The target was the S1 motif domain of small ribosomal subunit protein bS1 from Helicobacter pylori.

Target sequence: DSVIQGKVVSIKDFGVFINADGIDVLIKNEDLNPLKKDEIKIGQEITCVVVAIEKSNNKVRASVH

Starting nanobody, numbered sequentially along the chain: QVQLVESGGGLVQAGGSLRLSCGASGTISRMLVMGWYRQASGKQRELVASIYSNGNLKYADSVKGRFTISRDNAKNTVYLQMNSLKPEDTAVYYCKATRRDRGGLVKYWGQGTQVTVSS

Predicted complex (target, then binder):
């Protein structure tokens, strides 16, 4: 499914990681809008849409809107 | 390509209501998220409300309890019911939609509809 919901597990200088059903998902800084990064907290629920899945790396990237 | 057209804006007294519509020229059933943004004069565009294809909703704190977003896939339309309007809600309201394409996400914006709330 291209819409995912997960909880923030870490906040990095380049983006935010959320965990959705055991899958870590990266939301890069430019993809956090309209959320403000300095207001995001560990454990916060975020709904986002998948930008890309790199199957070779098992990496998922997403955008809030 | 999908075109989004907003309607329903206008002049209303504080405390009143308006219902905005965002009609799409194509199907919205494949949109991952649709929503409303607004831009008041001299300010940055801000999110008002979003509706995701899984049913999840997001509202700006300033509109919670007063505005309701909804979508009707059969009519290819997204609505914003705006109740208890305040002068601070005065802005141009834009519809936005995001879908996946082979190259990633494709985002569509409407042209905007003016909402003016008089005191």
């Amino acid at each position: 499914d291209s819409v995912i919901q997960g909880k923030v597990v870490s906040i990095k200088d380049f983006g935010v990681f959320i965990n959705a059903d055991g899958i870590d998902v990266l939301i890069k800084n430019e993809d956090l809008n309209p959320l403000k990064k300095d207001e995001i907290k560990i454990g916060q629920e975020i709904t986002c849409v998948v930008v890309a899945i790199e199957k070779s790396n098992n990496k998922v990237r997403a955008s809030v809107h | 390509q999908v075109q989004l057209v907003e309607s329903g804006g206008g002049l209303v007294q504080a405390g009143g209501s308006l219902r905005l519509s965002c009609g799409a020229s194509g199907t919205i059933s494949r949109m991952l998220v649709m929503g409303w943004y607004r831009q008041a004069s001299g300010k940055q565009r801000e999110l008002v409300a979003s509706i995701y294809s899984n049913g999840n909703l997001k509202y700006a704190d300033s509109v919670k309890g007063r505005f309701t977003i909804s979508r009707d896939n059969a009519k290819n339309t997204v609505y914003l019911q705006m109740n208890s309007l305040k002068p601070e809600d005065t802005a141009v309201y834009y519809c936005k939609a995001t879908r996946r394409d082979r190259g990633g996400l494709v985002k569509y914006w409407g042209q905007g509809t003016q909402v003016t709330v008089s005191s």

All structures and binding effects described here were computed, and none was measured.

The first mutant combined N54Y in CDR2 with R100F in CDR3, a pairing predicted to make the binder less sticky toward the target. In the starting design, binder N54 lay against target V3, while binder R100 rested on target V50 and hydrogen-bonded to the backbone of V50 and V51. A phenylalanine side chain cannot donate such bonds, but the mutant could not be placed reliably on the target, and neither substitution could be singled out. The starting design remained the reference.

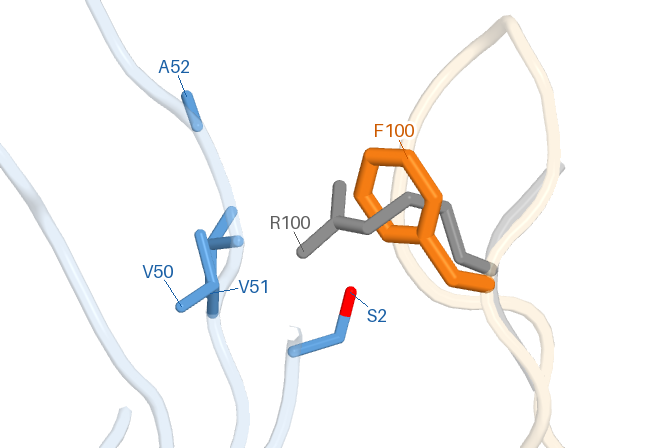
R100F, laid onto the earlier design's pose near target S2, V50, V51 and A52, with the old side chain in gray, the new one in orange and target residues in blue. Here and below, any dashes link polar atoms that lie close in one sampled model; a bond that most other predictions lack is treated as absent in the text.

Taken alone, K58L in CDR2 was expected to bind far more tightly than the reference. The lysine had only grazed target L35, whereas the leucine packed against it, presumably because a branched hydrocarbon suits this nonpolar loop residue better than a flexible, charged chain. Elsewhere, binder R100 gained a hydrogen bond to target S2, and binder V33, S50 and K96 lost contacts with target H65. K58L was carried forward in the new reference.

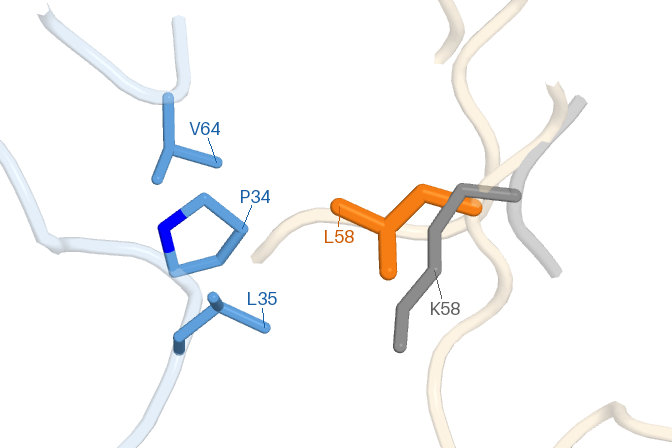
K58L beside target P34, L35 and V64.

For N56F, also in CDR2, the computed interaction was much weaker than that of the reference. The asparagine had hydrogen-bonded to target Q5 and T47, polar residues in the strands, as well as packing against T47. Phenylalanine preserved only the packing, which suggested that nonpolar contact was a poor replacement for the bonding of the amide. The substitution was dropped.

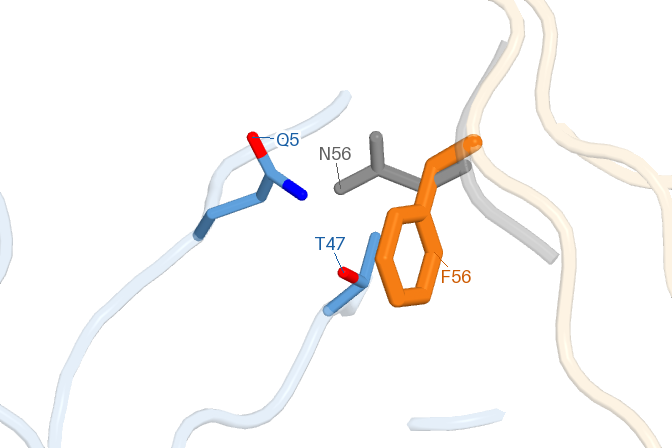
N56F beside target Q5 and T47.

With S53L and L57T included together in CDR2, the binder was predicted to outbind the reference. Neither position explained this directly: residue 53 merely brushed target V3 as serine or leucine, and residue 57 had no persistent contact in either form. Elsewhere, binder V33 regained its contact with target H65, and framework Y37 packed against and hydrogen-bonded to the same histidine. The effect may have been indirect, through the shape of the loop, and could not be assigned to either substitution. Both joined K58L in the reference.

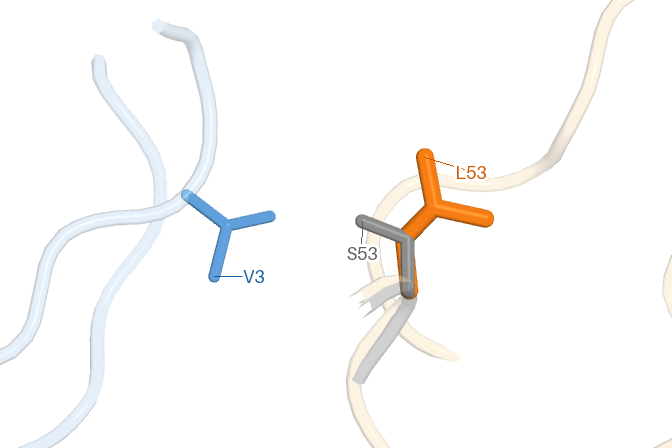
S53L beside target V3.

Carrying L32N in CDR1 and N56S in CDR2, the next mutant bound the target far less readily in the prediction. Binder L32 had spanned target S2, V3 and V49, but the polar asparagine reached only V49. Serine at 56 kept the hydrogen bond to target Q5 and the packing on T47, yet lost the bond to T47. A new contact between binder R100 and target S2 evidently did not compensate. Either the reduced nonpolar coverage or the missing bond could have been responsible, and neither substitution was kept.

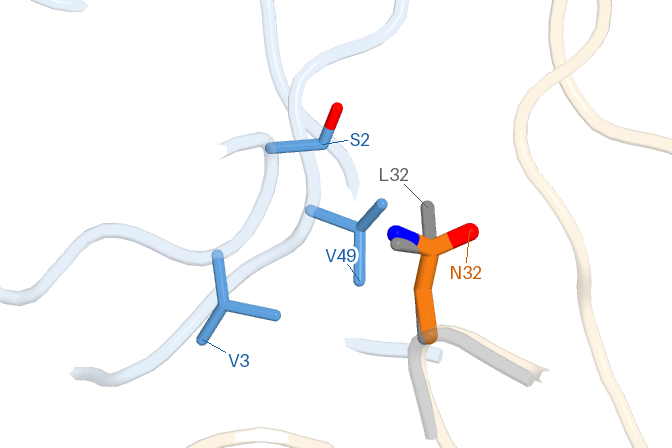
L32N beside target S2, V3 and V49.

With N56L, the modelled binder held the target less firmly. Leucine is close to asparagine in size and packed against target Q5 and T47, but could not hydrogen-bond to them. Binder L32 also lost touch with target V3, and binder R100 no longer rested on target V50. Every replacement at 56 had thus given up some or all of its hydrogen bonding, which pointed to the amide as the useful feature. The reference kept N56.

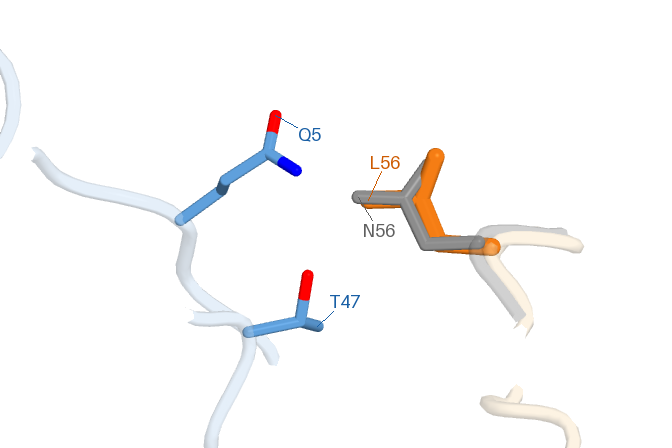
N56L beside target Q5 and T47.

Together, L58I in CDR2 and T98L in CDR3 were predicted to leave the binder much less sticky. Isoleucine, which branches closer to the backbone than leucine, lost the packing on target L35 and only skimmed V64. At 98, threonine had scarcely reached target H65, whereas leucine packed against V49. That new contact came with losses between binder V33 and K96 and target H65, and between binder R100 and target V50. The cost could not be divided between the substitutions, and both were discarded.

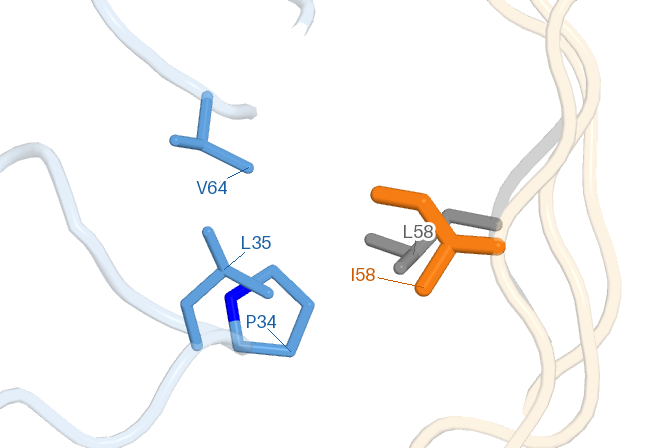
L58I beside target P34, L35 and V64.

The mutant pairing S50V in CDR2 with R100S in CDR3 was expected to bind far less tightly than the reference. Binder S50 could hydrogen-bond to target H65, although that bond came and went between models; valine offered only packing there. Serine at 100 gave up the arginine's bonds to the backbone of target V50 and V51 and its packing on V50, leaving a marginal contact with S2. Polar interactions had disappeared at both sites, so either might have accounted for the result. The reference was unchanged.

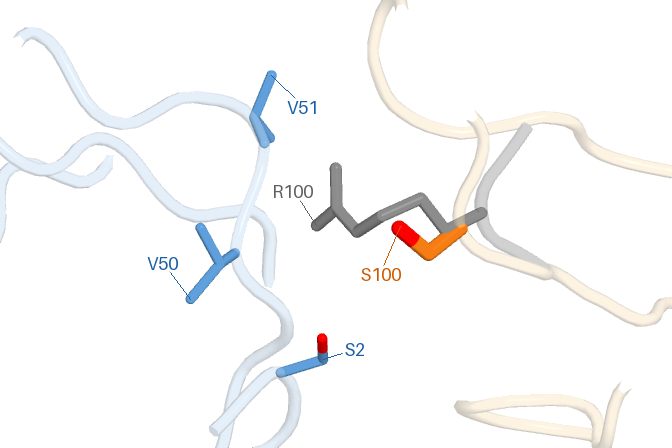
R100S near target S2, V50 and V51.

For Y52E in CDR2, the predicted interaction was much poorer. Binder Y52 had packed against target V3, T47, C48 and V49 while hydrogen-bonding to the backbone of T47 and V64. No dependable binding arrangement emerged for the mutant, so the glutamate's contacts were unknown. A likely reading was that this largely nonpolar strand surface needed the broad ring and its hydroxyl, and was ill suited to a charged carboxylate. Tyrosine was retained.

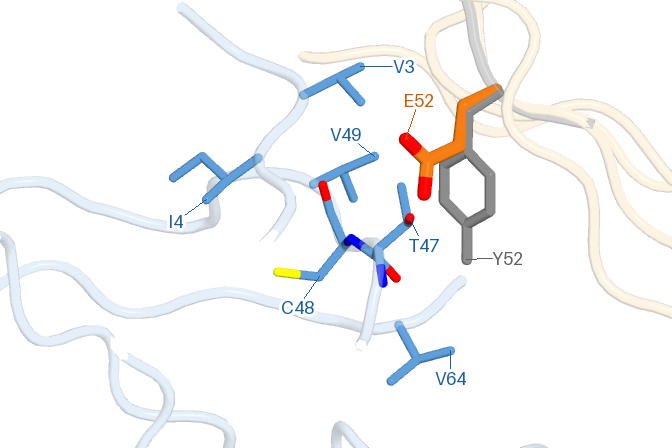
Y52E, laid onto the earlier design's pose near target V3, I4, T47, C48, V49 and V64.

With V33Q in CDR1, the binder was expected to fall far short of the reference. Valine had packed against target V49 and H65. Glutamine stayed against H65 and added a hydrogen bond to the backbone of V64, but it left V49, and binder R100 lost its packing on target V50. The added bond apparently did not repay the loss of compact nonpolar contact, and the substitution was set aside.

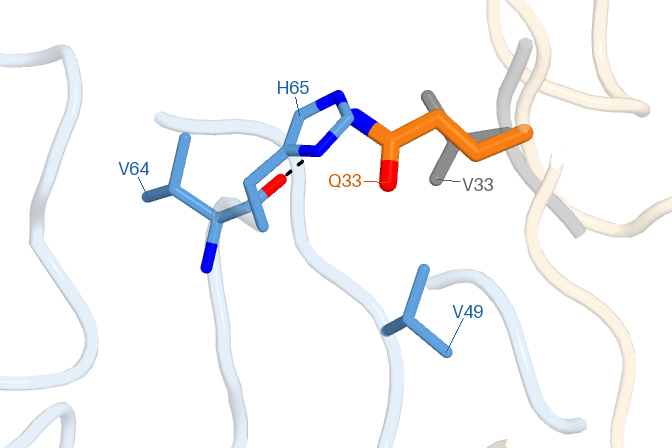
V33Q beside target V49, V64 and H65.

Bearing T98H in CDR3, the binder engaged the target far less readily in the calculation. The threonine had made only glancing contact with target H65, and the mutant could not be positioned with any certainty, so contacts offered no explanation. The bulkier ring may have crowded the interface or disturbed the loop. The reference kept T98.

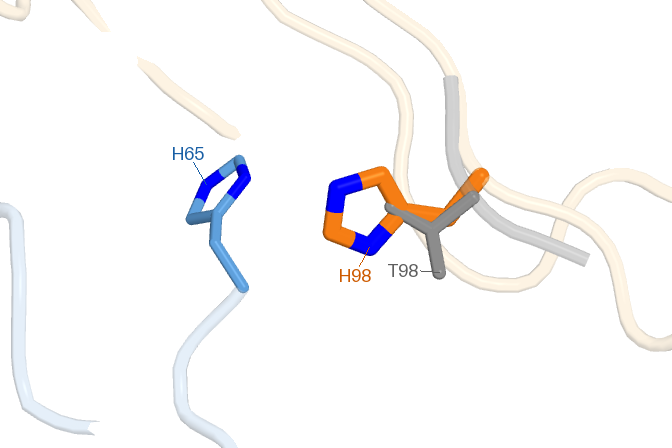
T98H near target H65.

With T98Q, the binder was predicted to hold the target much less firmly. Glutamine made only faint contact with target V49 and H65. Binder L58 gained packing on target P34, but binder V33 and S50 lost their contacts with target H65, and binder R100 lost its packing on target V50. Leucine, histidine and glutamine at 98 had all appeared in much poorer mutants, the leucine alongside another change, suggesting that the position had little tolerance for anything larger than threonine. T98Q was not kept.

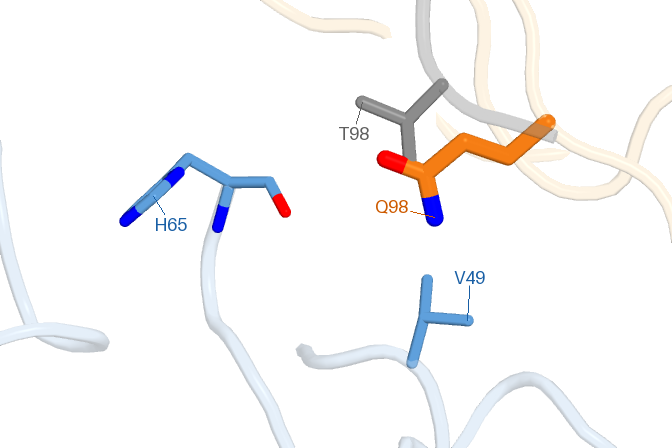
T98Q near target V49 and H65.

S50N in CDR2 rendered the modelled binder less sticky toward the target. Although asparagine can form hydrogen bonds, it did not reproduce the serine's bond to target H65 and only grazed V64. Binder V33 and Y37 also lost their contacts with that histidine, while binder L58 gained one with target P34. Along with the earlier valine, this hinted that the small size and hydroxyl of serine fitted the site best. S50 stayed in the reference.

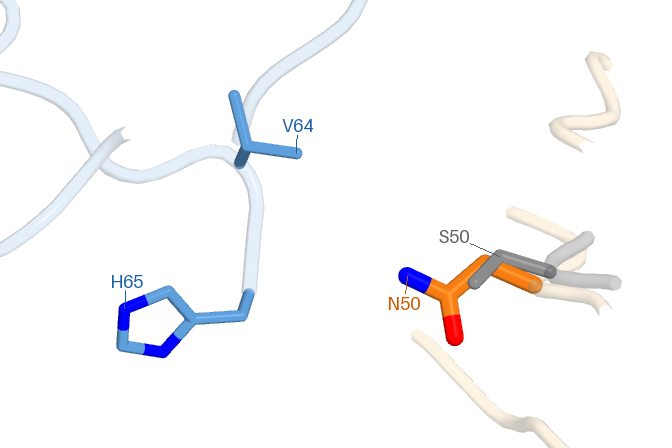
S50N near target V64 and H65.

Taken alone, L58Y in CDR2 was expected to bind less tightly than the reference. Despite its greater surface, tyrosine hardly touched target L35, against which leucine had packed. Lysine and isoleucine had also failed to settle there, so the preference seemed to depend on leucine's shape as well as its nonpolar character. Leucine was retained.

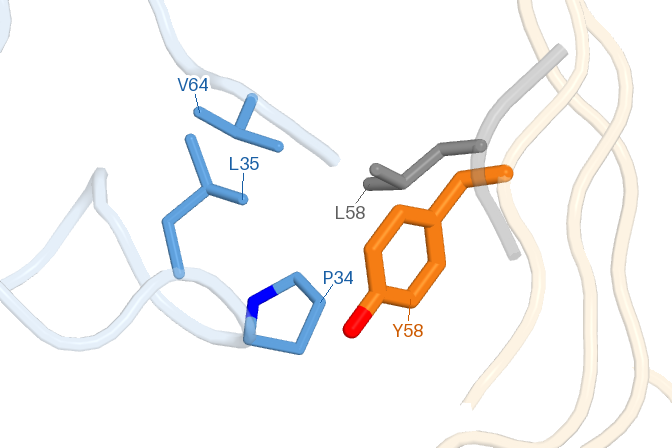
L58Y near target P34, L35 and V64.

For N54Y, now without R100F, the computed interaction was weaker than that of the reference. Tyrosine packed against target V3, as asparagine had, but binder N56 lost its hydrogen bond to target T47 and binder R100 its packing on target V50. The ring reached no new partner and may have shifted neighboring contacts out of register. The substitution was dropped.

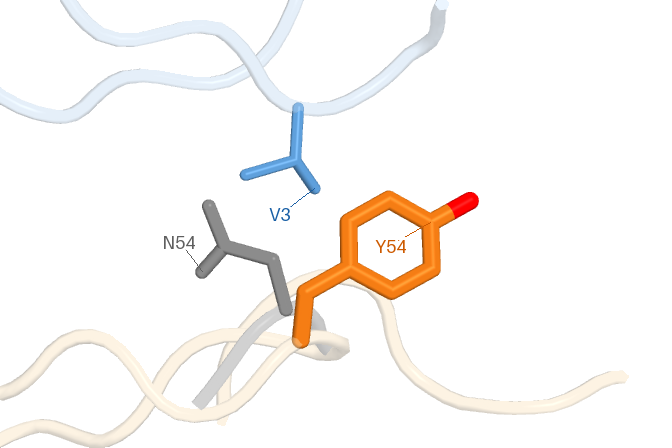
N54Y beside target V3.

With K107R in CDR3, the binder was predicted to outperform the reference. Lysine had hydrogen-bonded to the backbone of target H65. Arginine kept that bond, packed against the histidine and also bonded to target S63, probably because its broad, planar guanidinium group could reach neighboring acceptors while preserving the positive charge. Binder V33 and Y37 lost contacts with target H65, evidently at a tolerable cost. K107R joined K58L, S53L and L57T in the reference.

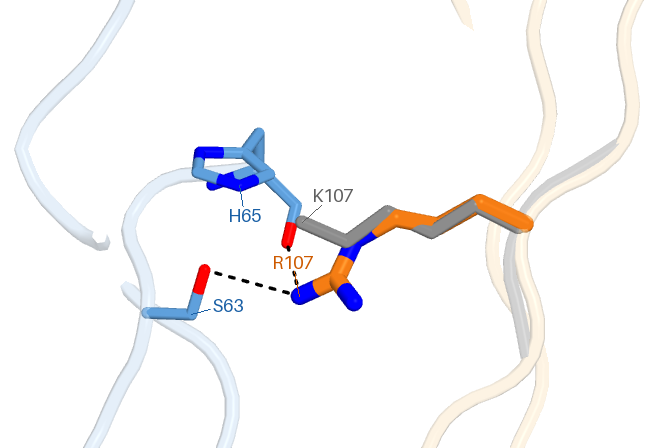
K107R beside target S63 and H65.

Carrying R100G in CDR3, the binder was expected to bind the target less readily. In this reference, the arginine hydrogen-bonded to the backbone of target V50, whereas glycine made no lasting contact. Binder V33 regained packing on target V49 and H65, and binder S50 its bond to H65, but binder R107 lost its packing there. Like the phenylalanine and serine mutants, this one was consistent with a need for a long hydrogen-bond donor at 100. The substitution was not adopted.

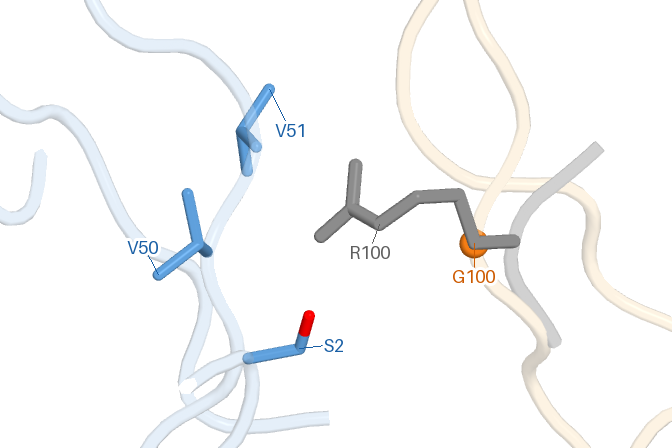
R100G near target S2, V50 and V51.

The best design overall therefore carried S53L, L57T, K58L and K107R. It was predicted to bind far more tightly than the starting nanobody, and its interface was modelled with confidence.

Final sequence: QVQLVESGGGLVQAGGSLRLSCGASGTISRMLVMGWYRQASGKQRELVASIYLNGNTLYADSVKGRFTISRDNAKNTVYLQMNSLKPEDTAVYYCKATRRDRGGLVRYWGQGTQVTVSS

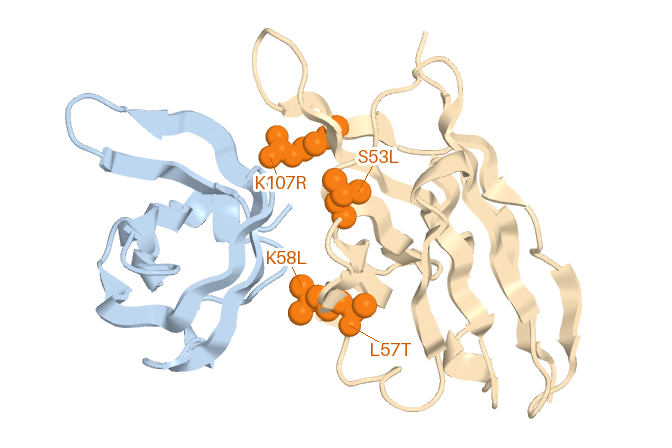
The final complex, with the target in pale blue, the binder in pale orange and the side chains that differ from the start as orange spheres.

The predictions favored a binder that covered the target's nonpolar strand surface and made well-placed hydrogen bonds around it. Binder Y52 was central, laying its ring over target V3, T47, C48 and V49 while bonding to the backbone. Leucines at binder 32 and 105 flanked it on target V49 and nearby residues, and leucines at 47 and 58 met the target loop at P34 and L35. The polar sites favored asparagine at binder 56 for target Q5 and T47, arginine at 100 for the backbone of target V50, and arginine at 107 for target S63 and H65. Binder L53 and T57 were favored as a pair, without a clear contact of their own.

The predictions also favored keeping compact residues at binder V33, S50, N54 and T98, where every larger replacement appeared in a poorer mutant. They argued against a carboxylate at 52, nonpolar groups at 56, departures from leucine at 58 and loss of the arginine at 100. An added contact was generally not enough when it came at the expense of the existing packing and hydrogen bonds.